# Reshaping a nanobody against a DUF2383 domain-containing protein

The target is a DUF2383 domain-containing protein from Pseudomonadota, or possibly one domain of it: MATTTFKSLTDTTFDSVEGYRQAGEKADSPQLKQALQQRASQREATLRQMNAELERQGDELVTKGTMTGEAHQMWQSISTAFESNDEAAAERVEEGEDYIKGKFEKALNSDQLEAQERAVVQQCYAEICEGERFGDIVEKQYD

The starting binder is a nanobody of 113 residues: EVQLVESGGGVVQPGGSLRLSCVASRIDISTDSMAWYRQTPGNQRDWLATIFSMGILLYADSVKGRFTVSRDNAKNTVYLQMNSLRPEDTALYYCRDYDNDYWGQGTLVTVSS

Computed backbone of the complex, before any changes:
């Protein structure tokens, strides 16, 4: 059975995939719509890696929206913000990506992951770091 | 020491084109987010374009459709193709490695008839 920590990271990852997809539909700037859709695709590849580890452990895959409070609400807030204006929403994307990176780092700095789970999380970390860079750049440049 | 060196600037007529290059030495930029900025006297540096290591491209509204950023990782180089140049594009153009916060020294572009 997968650890609670690994399942929580996987749930958070799923929320960001759905958040990016919705943001990509709602953003006004055609350039930002395309970038957000590309982010969704990149994060979905990360999610597939994490789901492959859940499958290997005989656990239930994360394929539907989570009801976890903080991450779910954060990414729904991000997609909703794009209905108002891209600049304000870009700031929230940066916050969302920083939150996810923080969760990954906390997990990697703990003893709460099994060895194979840690290997998968470490492998996914490169895309998580790129996501944080994306959020930071977009937030600063639509500021 | 790590260096980003821009080149390709010069004098060009309105409507003309230039291609700027940014060559990195002593650092591999293939996994870095790279950006172009420009600066006119008395003003802050203006962001123009970013190319992420995974291929996403973003452009400032002022250059969208006229400028194209690209990279050649085999040459450790980032390019800025500037088309349909206007006098307002006259500036010192800088390359930035966002991941490591390095800047080049800049290359001057002058657009005048």
């Amino acid at each position: 059975m997968a650890t609670t920590t690994f399942k929580s990271l996987t749930d958070t990852t799923f929320d960001s995939v759905e958040g990016y997809r919705q943001a990509g539909e709602k953003a006004d700037s055609p350039q930002l719509k395309q970038a957000l859709q590309q982010r969704a695709s990149q994060r979905e590849a990360t999610l597939r890696q994490m789901n492959a580890e859940l499958e290997r452990q005989g656990d239930e895959l994360v394929t539907k929206g989570t009801m976890t409070g903080e991450a779910h609400q954060m990414w729904q807030s991000i997609s909703t913000a794009f209905e108002s204006n891209d600049e304000a929403a870009a700031e929230r994307v940066e916050e969302g990506e920083d939150y996810i990176k923080g969760k990954f780092e906390k997990a990697l700095n703990s003893d709460q992951l099994e060895a194979q789970e840690r290997a998968v999380v470490q492998q996914c970390y490169a895309e998580i770091c790129e996501g944080e860079r994306f959020g930071d750049i977009v937030e600063k440049q639509y500021d | 020491e790590v260096q980003l060196v821009e080149s390709g600037g010069g004098v060009v007529q309105p409507g003309g084109s230039l291609r700027l290059s940014c060559v990195a030495s002593r650092i591999d930029i293939s996994t870095d987010s790279m950006a172009w900025y420009r600066q006119t006297p008395g003003n802050q540096r203006d962001w123009l374009a970013t190319i992420f290591s995974m291929g996403i491209l973003l452009y400032a509204d002022s250059v969208k459709g006229r400028f194209t950023v690209s990279r050649d990782n085999a040459k450790n180089t980032v390019y800025l193709q500037m088309n349909s140049l206007r006098p307002e594009d006259t500036a010192l153009y800088y390359c930035r490695d966002y991941d490591n916060d390095y800047w080049g020294q800049g290359t001057l572009v002058t657009v005048s008839s």

Residues are numbered sequentially along each chain, without an antibody numbering scheme. All structures and binding effects described here are computed, not measured.

The site lies on the target's helices, where hydrophobic Phe134 and Ile137 sit among polar and charged residues. The nanobody approaches mainly through CDR2. Its Phe52 rests against target Glu130, Phe134 and Ile137, its Ser53 hydrogen-bonds to Glu130, and its Met54, Ile56 and Leu58 reach the target stretch from Gln31 to Gln42. In CDR3, Tyr98 and Asp99 meet target Arg133, while framework residues Trp47 and Lys64 touch target Gln141 and Gln31, respectively.

Each design modifies the working design, meaning the best sequence so far.

## 1. M54H and L58H

Grafting M54H and L58H onto the starting nanobody greatly loosens its predicted grip on the target. Beforehand, binder Met54 lies against target Gln42, Glu127 and Glu130, and binder Leu58 against target Gln31. With both histidines, the nanobody has no reliable placement. Rigid, polar rings may fit poorly where nonpolar chains lay, but the two effects cannot be separated. Neither substitution is kept.

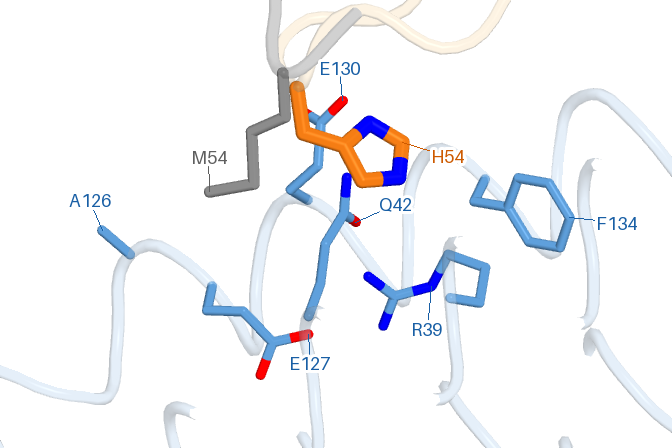
M54H is laid onto the earlier pose near target Gln42, Glu127 and Glu130, with the old side chain gray, the new one orange and target residues blue. Only one of the repeated predictions is pictured each time, with dashes for its possible hydrogen bonds; a bond that most other predictions lack is treated as absent in the text.

## 2. S33A

What S33A does is boost predicted binding. Ser33, in the binder's CDR1, only grazes target Glu130 and Arg133, and alanine retains just the light contact with Arg133. A partly buried hydroxyl is costly without a good hydrogen-bond partner, so removing it may help, although no new contact accounts for the gain. S33A enters the working design.

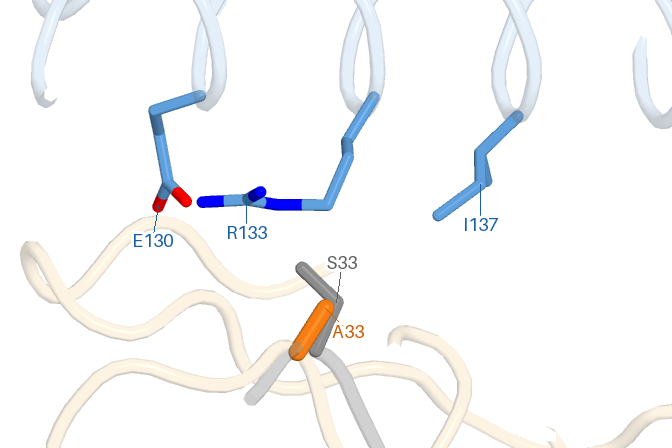
S33A is shown with target Glu130, Arg133 and Ile137.

## 3. Y98E

Here Y98E raises computed binding. In CDR3, Tyr98 leans on target Arg133 and Ile137 and hydrogen-bonds to Asp136. Glutamate keeps only the Ile137 contact, so the design improves despite giving up interactions. One possible reason is that a negative charge suits the neighborhood of target Arg133 and Lys140, although Glu98 shows no salt bridge. The working design now carries S33A and Y98E.

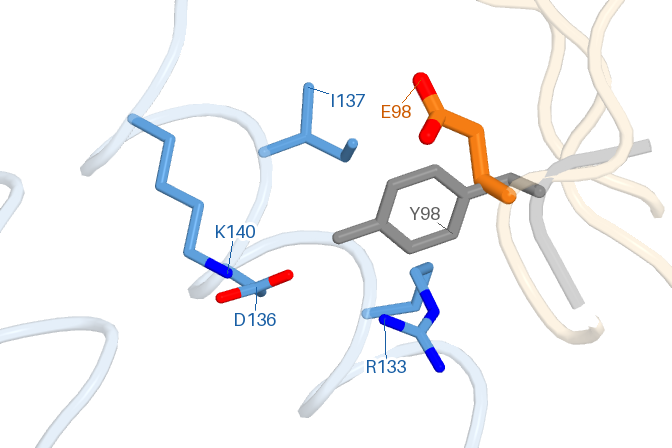
Y98E is shown with target Arg133, Asp136, Ile137 and Lys140.

## 4. G55V

Relative to the working design, G55V is expected to bind far worse. Binder Gly55 sits within CDR2, brushing target Gln38 and Glu130, and with valine the complex cannot be modelled with confidence. Glycine takes little room and permits backbone angles that a branched residue resists, so valine may crowd the target or distort the loop. Gly55 stays.

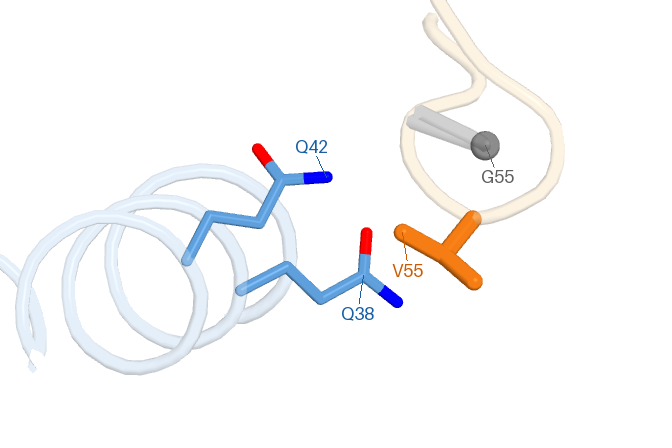
G55V is shown with target Gln38 and Gln42.

## 5. D28I

Introduced into this binder, D28I is a roughly neutral change for predicted binding. Neither aspartate nor isoleucine at this CDR1 position makes lasting contact with the target, which may be why trading a charge for a hydrophobic group matters so little here. The working design is unchanged.

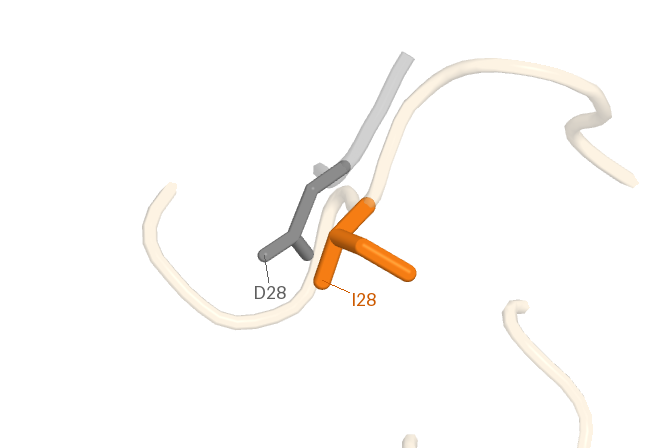
D28I is shown with no target residue close enough to draw.

## 6. T31S

For this binder, T31S is about binding-neutral in the prediction. Thr31 of CDR1 has no consistent target contact, while the smaller serine just reaches target Glu130. Elsewhere, binder Thr50 picks up contact with target Ile137. Losing a methyl group while keeping the hydroxyl is a mild change, and these shifts bring no clear benefit. Threonine stays.

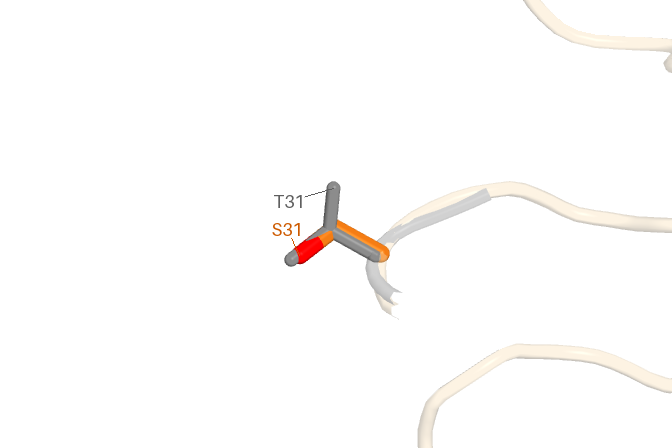
T31S is shown with no target residue within drawing distance.

## 7. L58Y

Grafting L58Y onto the working design loosens its modelled grip. In CDR2, Leu58 touches target Gln31. Tyrosine additionally reaches target Leu32, Ala35, Val138 and Gln141, hydrogen-bonding to the last. Binder Tyr37 also gains a hydrogen bond to target Lys140, and binder Trp47 meets target Ile137.

However, binder Arg96 now sits close to target Lys140, pairing two positive charges. That repulsion, or the cost of accommodating a larger ring, may outweigh the additions. A broader interface need not be a better one, and Leu58 stays.

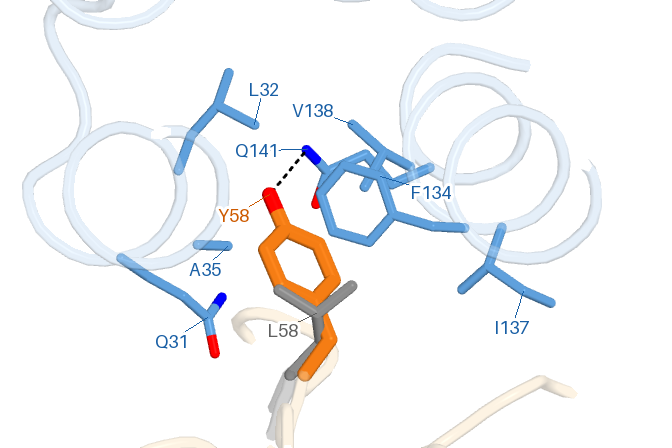
L58Y is shown with target Gln31, Leu32, Ala35, Val138 and Gln141.

## 8. D28I and T31S

What D28I and T31S do together is reduce predicted binding. As in the separate designs, binder position 28 has no stable contact and binder Ser31 skims target Glu130. These contacts do not explain the decline. Substitutions that are neutral separately need not be neutral together, and the pair is set aside.

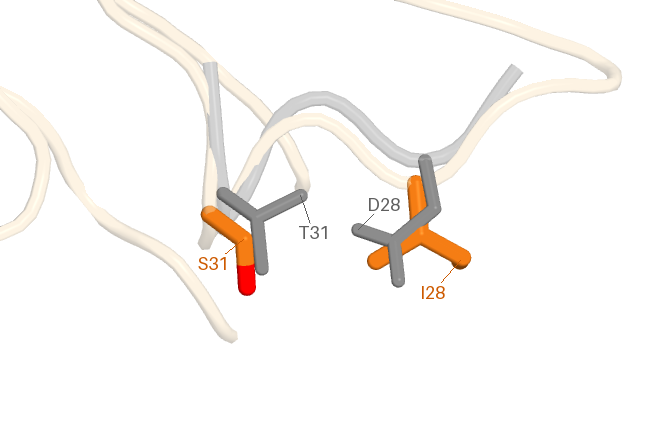
T31S and D28I are shown with no target residue near enough to draw.

## 9. G55S

Here G55S sharply lowers computed binding. The light contacts of binder Gly55 with target Gln38 and Glu130 disappear, and neighboring Ile56 loses its hold on target Phe134. Binder Trp47 gains contact with target Ile137, evidently without compensating. Since small, polar serine and hydrophobic valine both fare badly, the loop probably depends on glycine's backbone freedom or its lack of a side chain. Gly55 is retained.

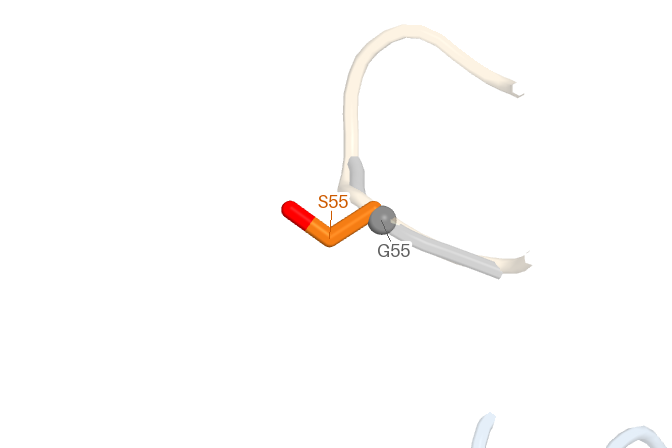
G55S is shown with no target residue close enough to include.

## 10. A33Q

Relative to the working design, A33Q is predicted to bind far worse. Binder Ala33 lightly touches target Arg133, whereas glutamine leaves the nanobody without a credible binding position. Alanine thus outperforms both serine and glutamine, suggesting that this CDR1 position has little room and gains nothing from a polar group. Ala33 stays.

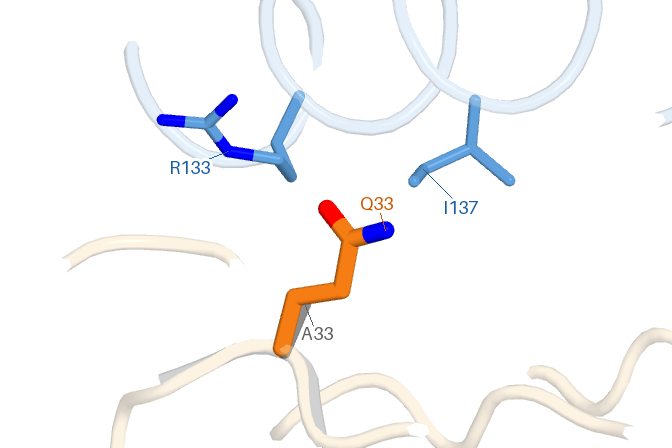
A33Q is laid onto the earlier pose beside target Arg133 and Ile137.

## 11. F52N and S53F

Introduced into this binder, F52N and S53F are a major setback for modelled binding. In the working design, Phe52 spans target Glu130, Arg133, Phe134 and Ile137, while binder Ser53 makes backbone and side-chain hydrogen bonds to target Glu130. The altered CDR2 yields no dependable complex. Asparagine lacks the broad aromatic surface, and phenylalanine replaces a hydroxyl with bulk, so either could be responsible. Both are dropped.

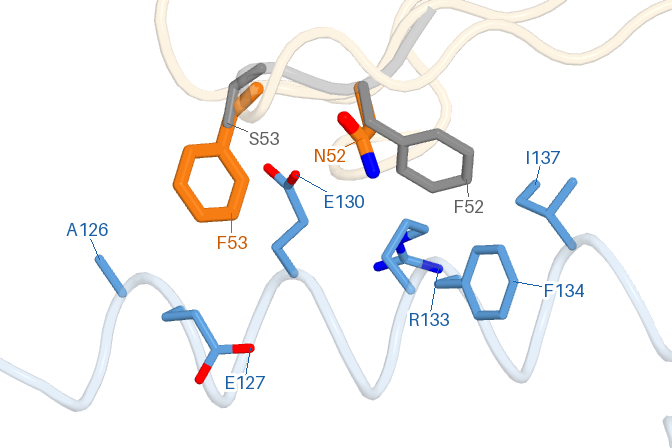
F52N and S53F are laid onto the earlier pose near target Glu130, Arg133, Phe134 and Ile137.

## 12. M54R and I56S

For this binder, M54R with I56S severely hinders predicted binding. Binder Met54 nestles against target Gln42, Glu127 and Glu130, with backbone hydrogen bonds to Gln42 and Glu130. Binder Ile56 contacts target Gln38, Arg39, Gln42 and Phe134. After the substitutions, the nanobody's placement is uncertain.

Arginine might seem suited to the glutamates, but target Arg39 is also nearby, and serine gives up most of isoleucine's nonpolar surface. Which matters more is unresolved, and neither is carried forward.

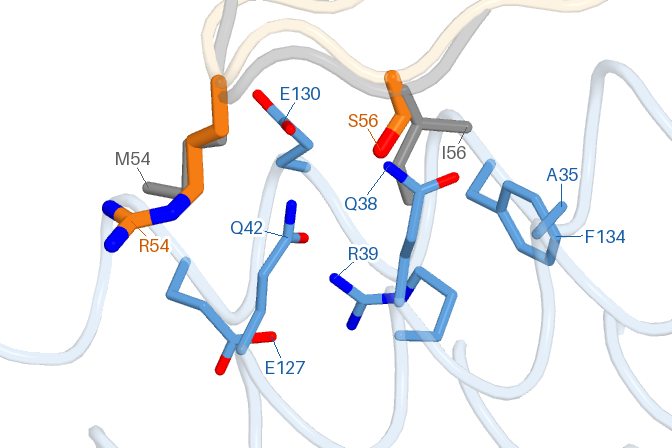
M54R and I56S are laid onto the earlier pose near target Arg39, Gln42, Glu127, Glu130 and Phe134.

## 13. D28I and L57I

Grafting D28I and L57I onto the working design improves its predicted grip. Binder position 28 still makes no lasting contact, and position 57 in CDR2 only grazes target Gln31 as either leucine or isoleucine. The contacts leave the gain unexplained.

Isoleucine branches closer to the backbone and might steady CDR2. D28I alone is neutral, which points toward L57I or the combination, but L57I is not tested by itself. Both join S33A and Y98E in the working design.

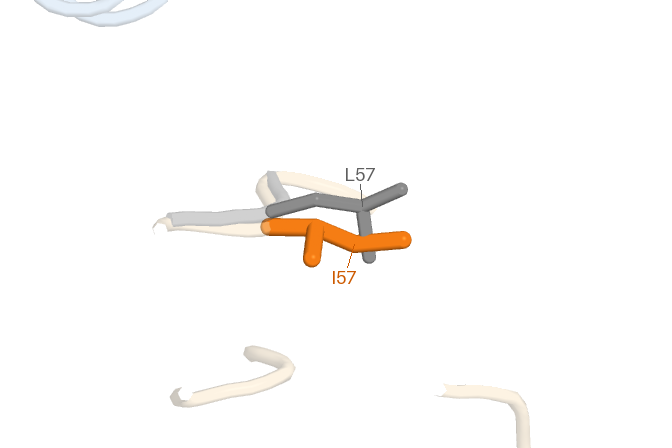
L57I is shown with no target residue within drawing distance.

## 14. S53P and I57L

What S53P and I57L do is greatly reduce computed binding. Binder Pro53 still touches target Glu130, but serine's hydrogen bonds are gone, as proline has neither a hydroxyl nor a backbone NH. Binder position 57, back to leucine, loses its faint contact with target Gln31.

This sequence differs from the roughly neutral design 5 only by S53P, so proline probably causes much of the loss. The working design keeps Ser53 and Ile57.

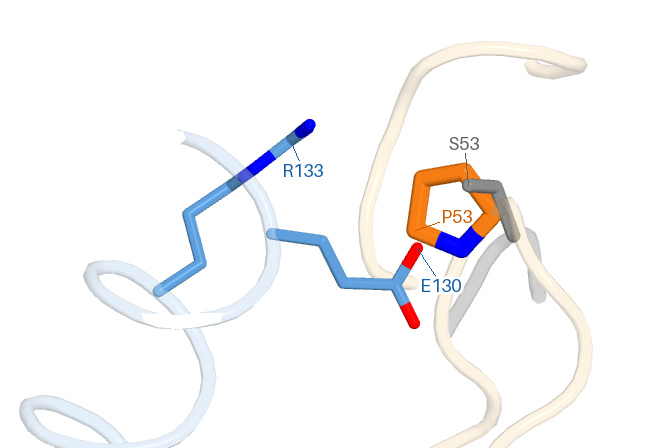
S53P is shown with target Glu130 and Arg133.

## 15. F52N and Y59I

Here F52N with Y59I steeply lowers predicted binding. Beforehand, binder Phe52 covers target Glu130, Arg133, Phe134 and Ile137, and binder Tyr59 makes a backbone hydrogen bond to target Gln31. Afterward, no convincing arrangement of the complex emerges. Both designs containing F52N behave this way, which casts suspicion on losing the ring, though each includes another substitution. Neither change is kept.

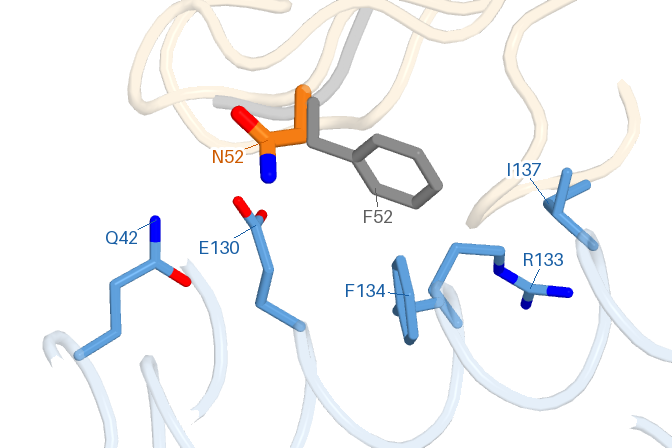
F52N is laid onto the earlier pose near target Glu130, Arg133, Phe134 and Ile137.

## The resulting nanobody

The best overall is design 13, carrying D28I, S33A, L57I and Y98E: EVQLVESGGGVVQPGGSLRLSCVASRIIISTDAMAWYRQTPGNQRDWLATIFSMGIILYADSVKGRFTVSRDNAKNTVYLQMNSLRPEDTALYYCRDEDNDYWGQGTLVTVSS

It is predicted to bind far better than the starting nanobody, with moderate confidence in the modelled interface.

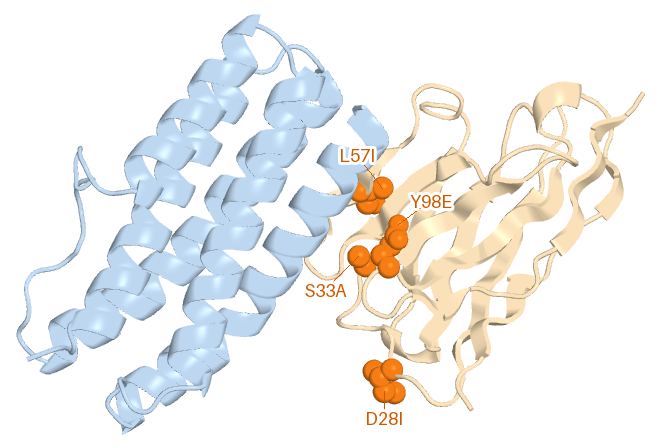
The whole final complex shows the target in pale blue, the binder in pale orange and the side chains changed by D28I, S33A, L57I and Y98E as orange spheres.

## What this target wants from a binder

The predictions favor preserving the CDR2 core. Aromatic Phe52 covers target Phe134 and Ile137, and binder Ser53 supplies hydrogen bonds to target Glu130. The binder's nonpolar Met54, Ile56 and Leu58 lie along the helices, with glycine preferred at position 55. Around this core, binder Trp47 and Thr50 meet target Gln141 and Ile137, binder Tyr59 and Lys64 engage target Gln31, and binder Asp99 forms a salt bridge with target Arg133.

The predicted gains come from binder positions beside the core: a small alanine at 33, an acidic glutamate at 98, and isoleucines at 28 and 57 taken together.

The predictions disfavor valine or serine at 55, glutamine at 33, proline at 53, tyrosine at 58, and D28I combined with T31S. They also argue against polar replacements for Phe52, Met54 and Ile56, although that evidence comes only from paired substitutions.